Engineer: The target is a DUF2513 domain-containing protein from Roseobacteraceae.

Target sequence: MTNVEASKVFFGVVLARLQNSFPAAVHLKLDDLWPDFEILAAGSGLSVKDGKRSSRQVPIGEVAQNDQLKVHYMKLMLGWMKADGFIHSDPTSDFPYDYVLSSKSLAILGQPFGEGKTTLGAALSQATGRIGEAVQNEIISQIADKVFDAAQGWLG

Starting minibinder: SELAREQYDQAFRDVKDVLSAFGEDVDEDVIREAIDDTYAEWKEELGFDFGDPNLDEDTFLRFKDAVLDRVRAR

Computed backbone of the complex, before any changes:
Amino acid sequence: MTNVEASKVFFGVVLARLQNSFPAAVHLKLDDLWPDFEILAAGSGLSVKDGKRSSRQVPIGEVAQNDQLKVHYMKLMLGWMKADGFIHSDPTSDFPYDYVLSSKSLAILGQPFGEGKTTLGAALSQATGRIGEAVQNEIISQIADKVFDAAQGWLG
Amino acid sequence: SELAREQYDQAFRDVKDVLSAFGEDVDEDVIREAIDDTYAEWKEELGFDFGDPNLDEDTFLRFKDAVLDRVRAR
Repeated sequence: MTNVEASKVFFGVVLARLQNSFPAAVHLKLDDLWPDFEILAAGSGLSVKDGKRSSRQVPIGEVAQNDQLKVHYMKLMLGWMKADGFIHSDPTSDFPYDYVLSSKSLAILGQPFGEGKTTLGAALSQATGRIGEAVQNEIISQIADKVFDAAQGWLG
Repeated sequence: SELAREQYDQAFRDVKDVLSAFGEDVDEDVIREAIDDTYAEWKEELGFDFGDPNLDEDTFLRFKDAVLDRVRAR
């Protein structure tokens, strides 16, 4: 799994967590997010800074044993998601990791996905509820790809 | 020195950021005491020194891990 593919999995885990609580902001905690992400991203390498002028791939298992690397990764991902308009920080919260879905994200998650009356948001929640099954890494990544691609259509 | 203060302050913020991301509400004085105690040990055993412009990021990461371990062991 590439860094982009692993990052799409994290993106999907965050969206799933936030949609379940909308419109309430959620204090995103690593204890809540990382177990689901680690299972889905198993075998992936994450790029981390290895010096002032270089980066190296660090296996996700190594990142998972270092809370500083986890926090660094989470800050990068949430910062990007906020900058690209997927989430909003709660300006009334004292916690630096309180976020809520944007209207852009709600609209994207409400789009049809697959067969029947299923939406992207519903498919994403169903897939994250089945974490730990061997095939789920591919399914979550494909759903996150669809959400990400739909979001790019909005930016276009 | 100014670099030493910057490195100390970075260690403090990085440790506090990790604790905050895990919802751990730790007094700032506890964090500073852990840094000071860890620094004294690493300075004696390893020659670790704030203000060293050649302090590599892996060594600094491991120092902060040791600080986190000390905070969490309290």

Analyst: Every structure and outcome here is computed rather than measured.

Engineer: If we introduce K16R in the binder's first helix, should we expect an improvement?

Analyst: Yes, improvement is expected, and this becomes the running best. Lysine has no steady partner, whereas arginine forms a salt bridge with target D94, perhaps thanks to its longer reach. Binder D17 also settles against target K75 and F95.

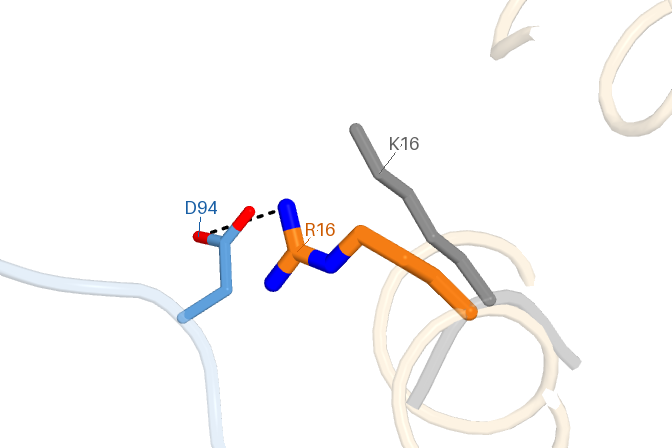
K16R beside target D94, with the old side chain gray, the new one orange and target residues blue. Here and below, any dashes link polar atoms that lie close in one sampled model; a bond that most other predictions lack is treated as absent in the text.

Engineer: What does E57D, in the third helix, do to the strength of the complex?

Analyst: Nothing notable is predicted, so we keep glutamate. It rests against target G51, while the shorter aspartate touches target R53 and hydrogen-bonds to the S54 backbone, apparently an even trade.

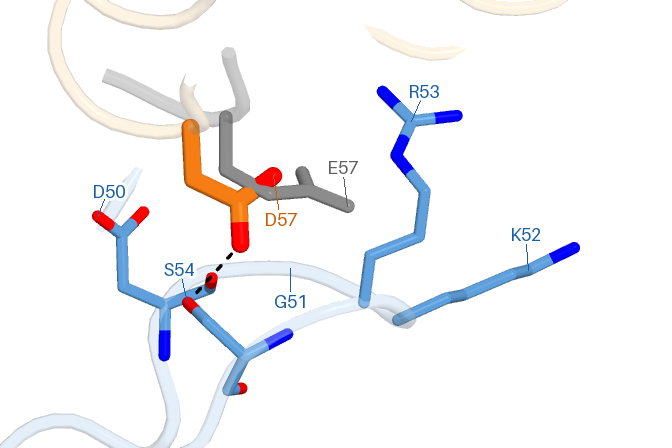
E57D with target residues D50 through S54.

Engineer: D17N, V18L and D65G together: good idea or bad?

Analyst: Bad; predicted binding drops sharply, with no reliable placement on the target. The swaps remove the charge paired with target K75, enlarge a valine fitted against target D67, Q68 and V71, and delete a side chain hydrogen-bonding to target N66 and Q68. Any could be responsible.

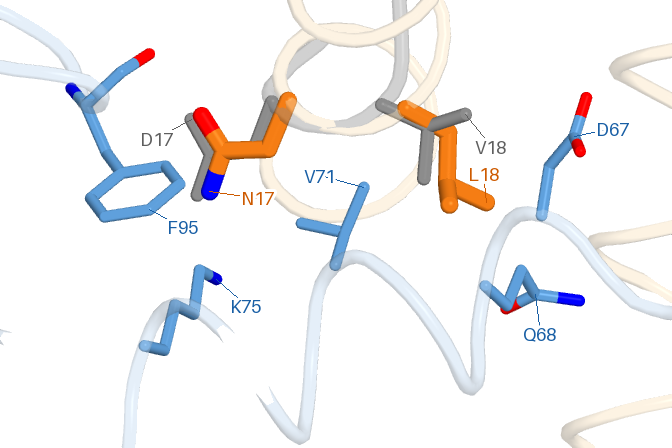
D17N and V18L overlaid on the earlier pose, with target D67, Q68, V71, K75 and F95.

Engineer: Would you keep R16W or drop it?

Analyst: Drop it; predicted binding suffers. Tryptophan only grazes target P96 and cannot replace the salt bridge to target D94. Charge seems more useful here than bulk.

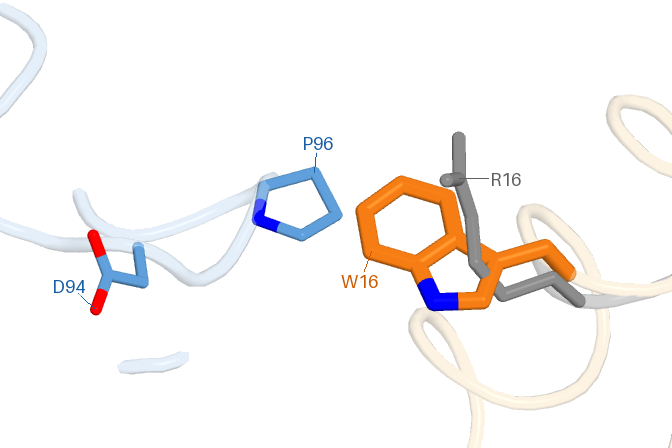
R16W with target D94 and P96.

Engineer: Should we expect R16L, D17E and K64R together to help?

Analyst: No, expect a decline. Binder E17 retains the salt bridge to target K75 and reaches target Y97, and binder R64 hydrogen-bonds to target Q68. But leucine loses target D94, a plausible cause given the previous round, though it isn't isolated.

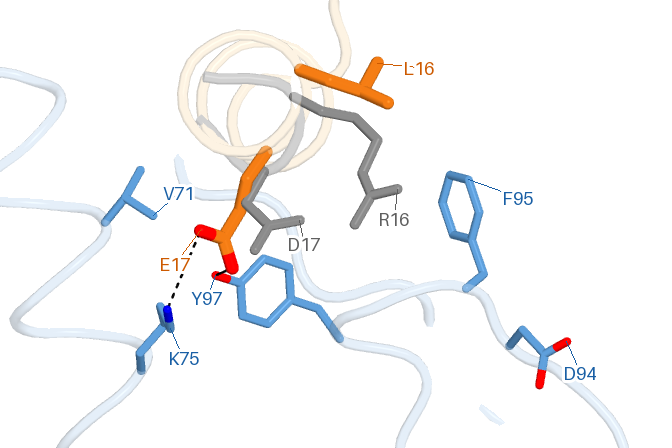
D17E and R16L with target V71, K75, D94, F95 and Y97.

Engineer: How does E57L affect the strength of the complex?

Analyst: Predicted strength hardly moves, and the running best stands. Leucine lies against target G51 just as glutamate does, so that contact seems not to need a charge.

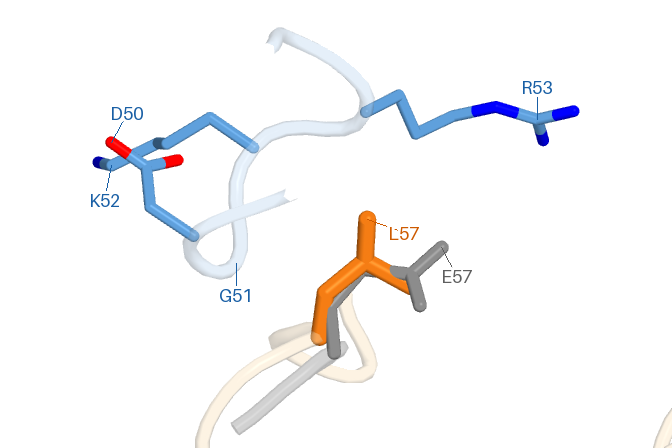
E57L with target D50, G51, K52 and R53.

Engineer: Is combining E57L, L61Y and L68Y a good idea?

Analyst: A bad one; predicted binding falls steeply, and the modelled complex becomes uncertain. Binder L61 and L68 both lean on target Q68, and the larger, more polar tyrosines may crowd it. E57L is tolerated alone, so suspicion falls on one or both of them.

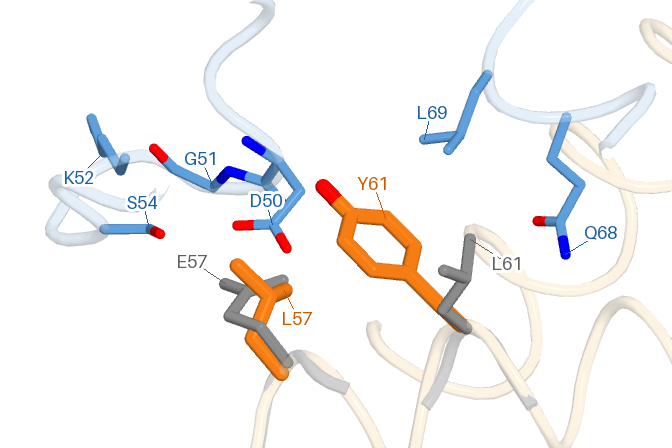
L61Y and E57L overlaid on the earlier pose, with target D50, G51, K52, S54, Q68 and L69.

Engineer: Keep or drop a variant with Q10E, S20N and L61F?

Analyst: Keep it as the running best; predicted binding improves. Phenylalanine preserves leucine's contacts with target Q68 and extends to target N66 and L69. Binder position 10 has no steady partner either way, and N20 trades serine's hydrogen bond to the target F95 backbone for glancing contacts. The ring's wider coverage is a plausible reason, but the swaps share the credit.

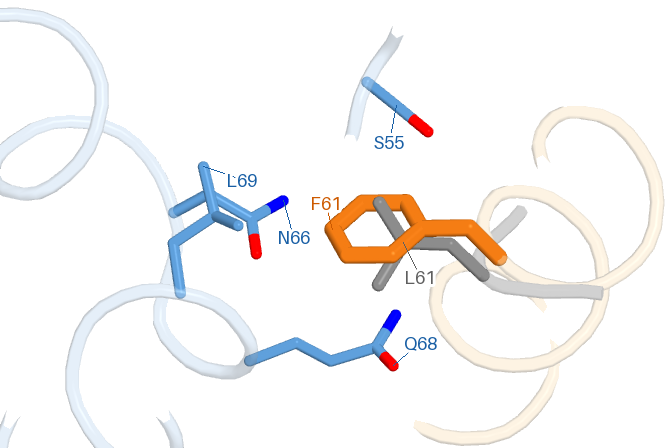
L61F with target S55, N66, Q68 and L69.

Engineer: If we introduce V18L, G23I and F61S, should the binder improve?

Analyst: No, expect a large decline, with no dependable binding arrangement. Serine gives up the ring's packing, leucine may overfill valine's space, and isoleucine restricts a binder loop near target K29. Their effects can't be separated.

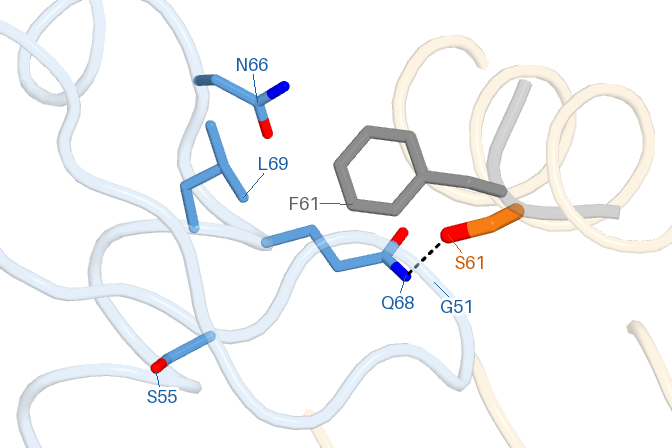
F61S with target G51, S55, N66, Q68 and L69.

Engineer: What does R72Y do to the complex?

Analyst: It greatly weakens predicted binding and leaves the binder's placement in doubt. Arginine, in the third helix, forms a salt bridge with target D67 that neutral tyrosine cannot make. As a lone swap, it suggests that this pairing matters.

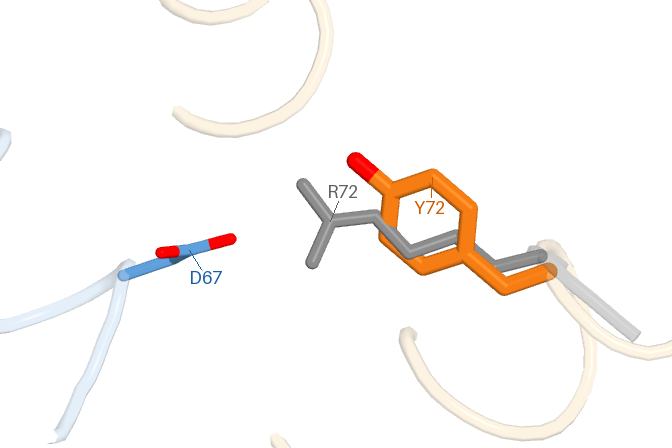
R72Y overlaid on the earlier pose, with target D67.

Engineer: Q7L, early in the first helix: good idea or bad?

Analyst: Good; predicted affinity rises, giving a new running best. Neither side chain steadily touches the target. A salt bridge appears between binder E57 and target R53, but the contacts don't show how the swap would cause it.

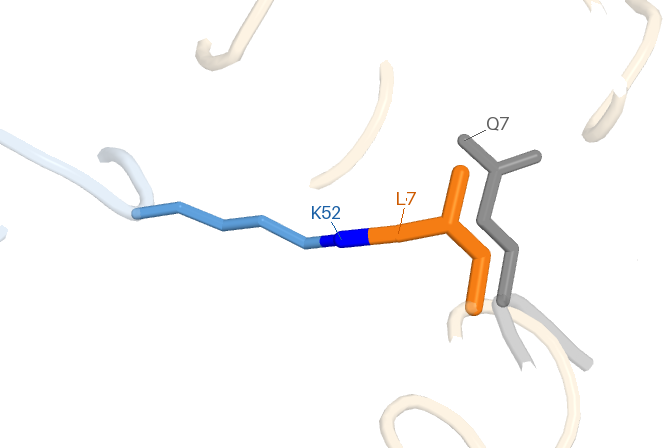
Q7L with target K52.

Engineer: Would you keep L7K, E57R and F61Y as a set?

Analyst: Drop it; predicted binding suffers badly. Binder position 7 still has no steady partner. Arginine puts a positive charge near target R53 and loses glutamate's bonds to it. Tyrosine adds hydrogen bonds to target N66 and the L69 backbone but loses packing on target D50. The blame can't be assigned to one swap.

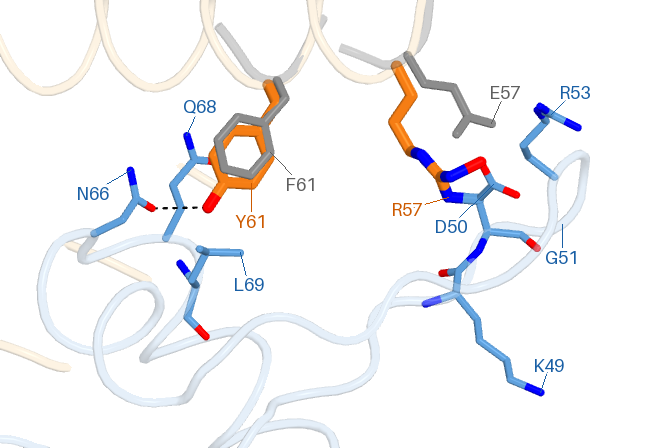
F61Y and E57R with target K49, D50, G51, R53, N66, Q68 and L69.

Engineer: Should we expect E57D to improve the current running best?

Analyst: No, expect no meaningful change, so glutamate stays. Aspartate loses the bonds to target R53 and sits near the like-charged target D50, yet apparently costs little.

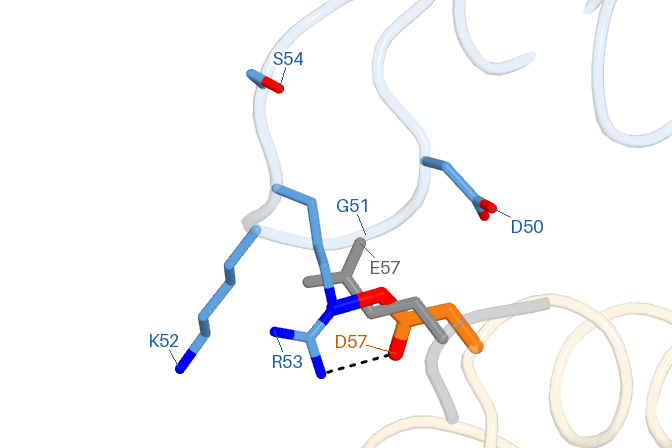
E57D with target D50, G51, K52, R53 and S54.

Engineer: What does F61D do to binding strength?

Analyst: It weakens it greatly in the prediction. The backbone hydrogen bond to target Q68 survives, but packing against target D50, N66, Q68 and L69 disappears, as does binder E57's salt bridge. A small, charged side chain seems poorly suited to covering this patch.

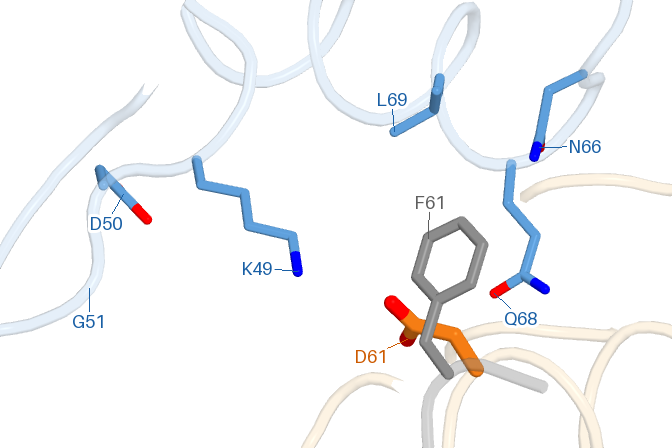
F61D with target K49, D50, G51, N66, Q68 and L69.

Engineer: And F60L next door, good idea or bad?

Analyst: Neither, really. Predicted binding holds steady, and we keep phenylalanine. Neither residue has a lasting target contact, and binder E57's salt bridge vanishes without evident cost.

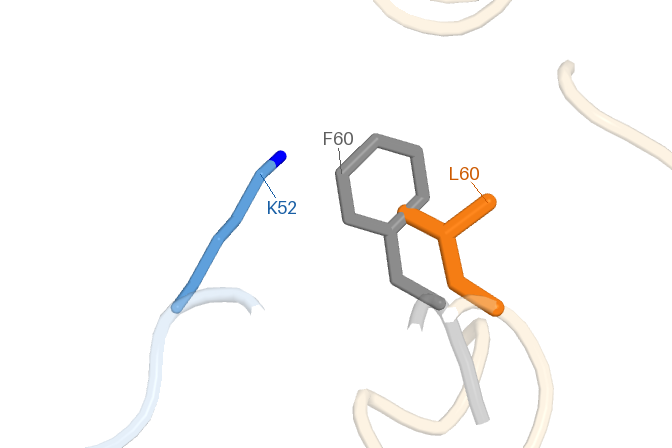
F60L with target K52.

Engineer: Keep or drop F22M with E57N and F61A?

Analyst: Drop it; predicted binding is far weaker. Methionine preserves packing on target L30 and D67, asparagine loses target R53, and alanine retains only the backbone bond to target Q68. Losing the ring at binder position 61 is the likeliest cause, judging by F61D, though this round doesn't isolate it.

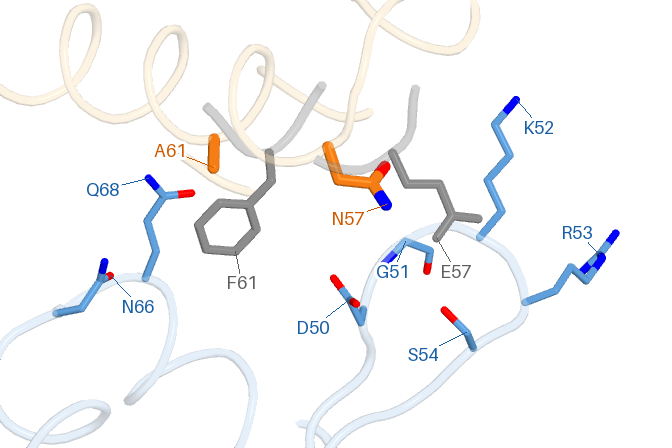
F61A and E57N with target D50 through S54, N66 and Q68.

Engineer: If we introduce L7S, should we expect a gain?

Analyst: No, expect no meaningful change; leucine stays. Serine also lacks a steady target contact, and binder E57's salt bridge goes again. The earlier gain therefore seems to require neither a hydrophobic residue here nor that bridge.

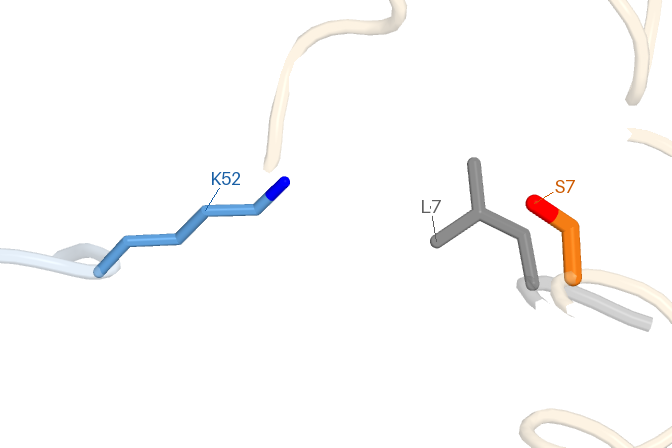
L7S with target K52.

Engineer: Which design comes out best overall?

Analyst: The one carrying Q7L, Q10E, K16R, S20N and L61F. Its predicted binding is far better than the starting design's, and its interface is modelled with confidence.

Final sequence: SELARELYDEAFRDVRDVLNAFGEDVDEDVIREAIDDTYAEWKEELGFDFGDPNLDEDTFFRFKDAVLDRVRAR

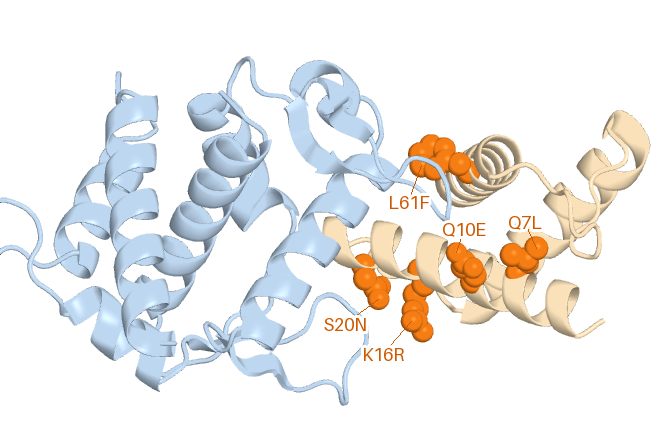
The final complex, with the target pale blue, the binder pale orange and side chains that differ from the start as orange spheres.

Engineer: So what does this target want from a binder?

Analyst: The predictions favor arginine at binder position 16 for target D94, arginine at 72 for target D67, and a large hydrophobic side chain at 61, where phenylalanine covers target D50, N66, Q68 and L69.

The final model also pairs binder D17 with target K75, fits binder V18, A21 and F22 against the surface formed by target L30, D67, Q68 and V71, and hydrogen-bonds binder D65 to target N66 and Q68. Binder N20 and A21 bond to the backbones of target F95 and L30, respectively. None of these binder residues is changed alone, so their individual importance is less certain.

Binder positions 7, 57 and 60 tolerate some variety. The predictions argue against replacing either arginine with a bulky neutral residue or putting a small or acidic one at 61. They also advise caution with leucine at 18 and tyrosine at 61 or 68, which appear only in combinations predicted to bind far worse.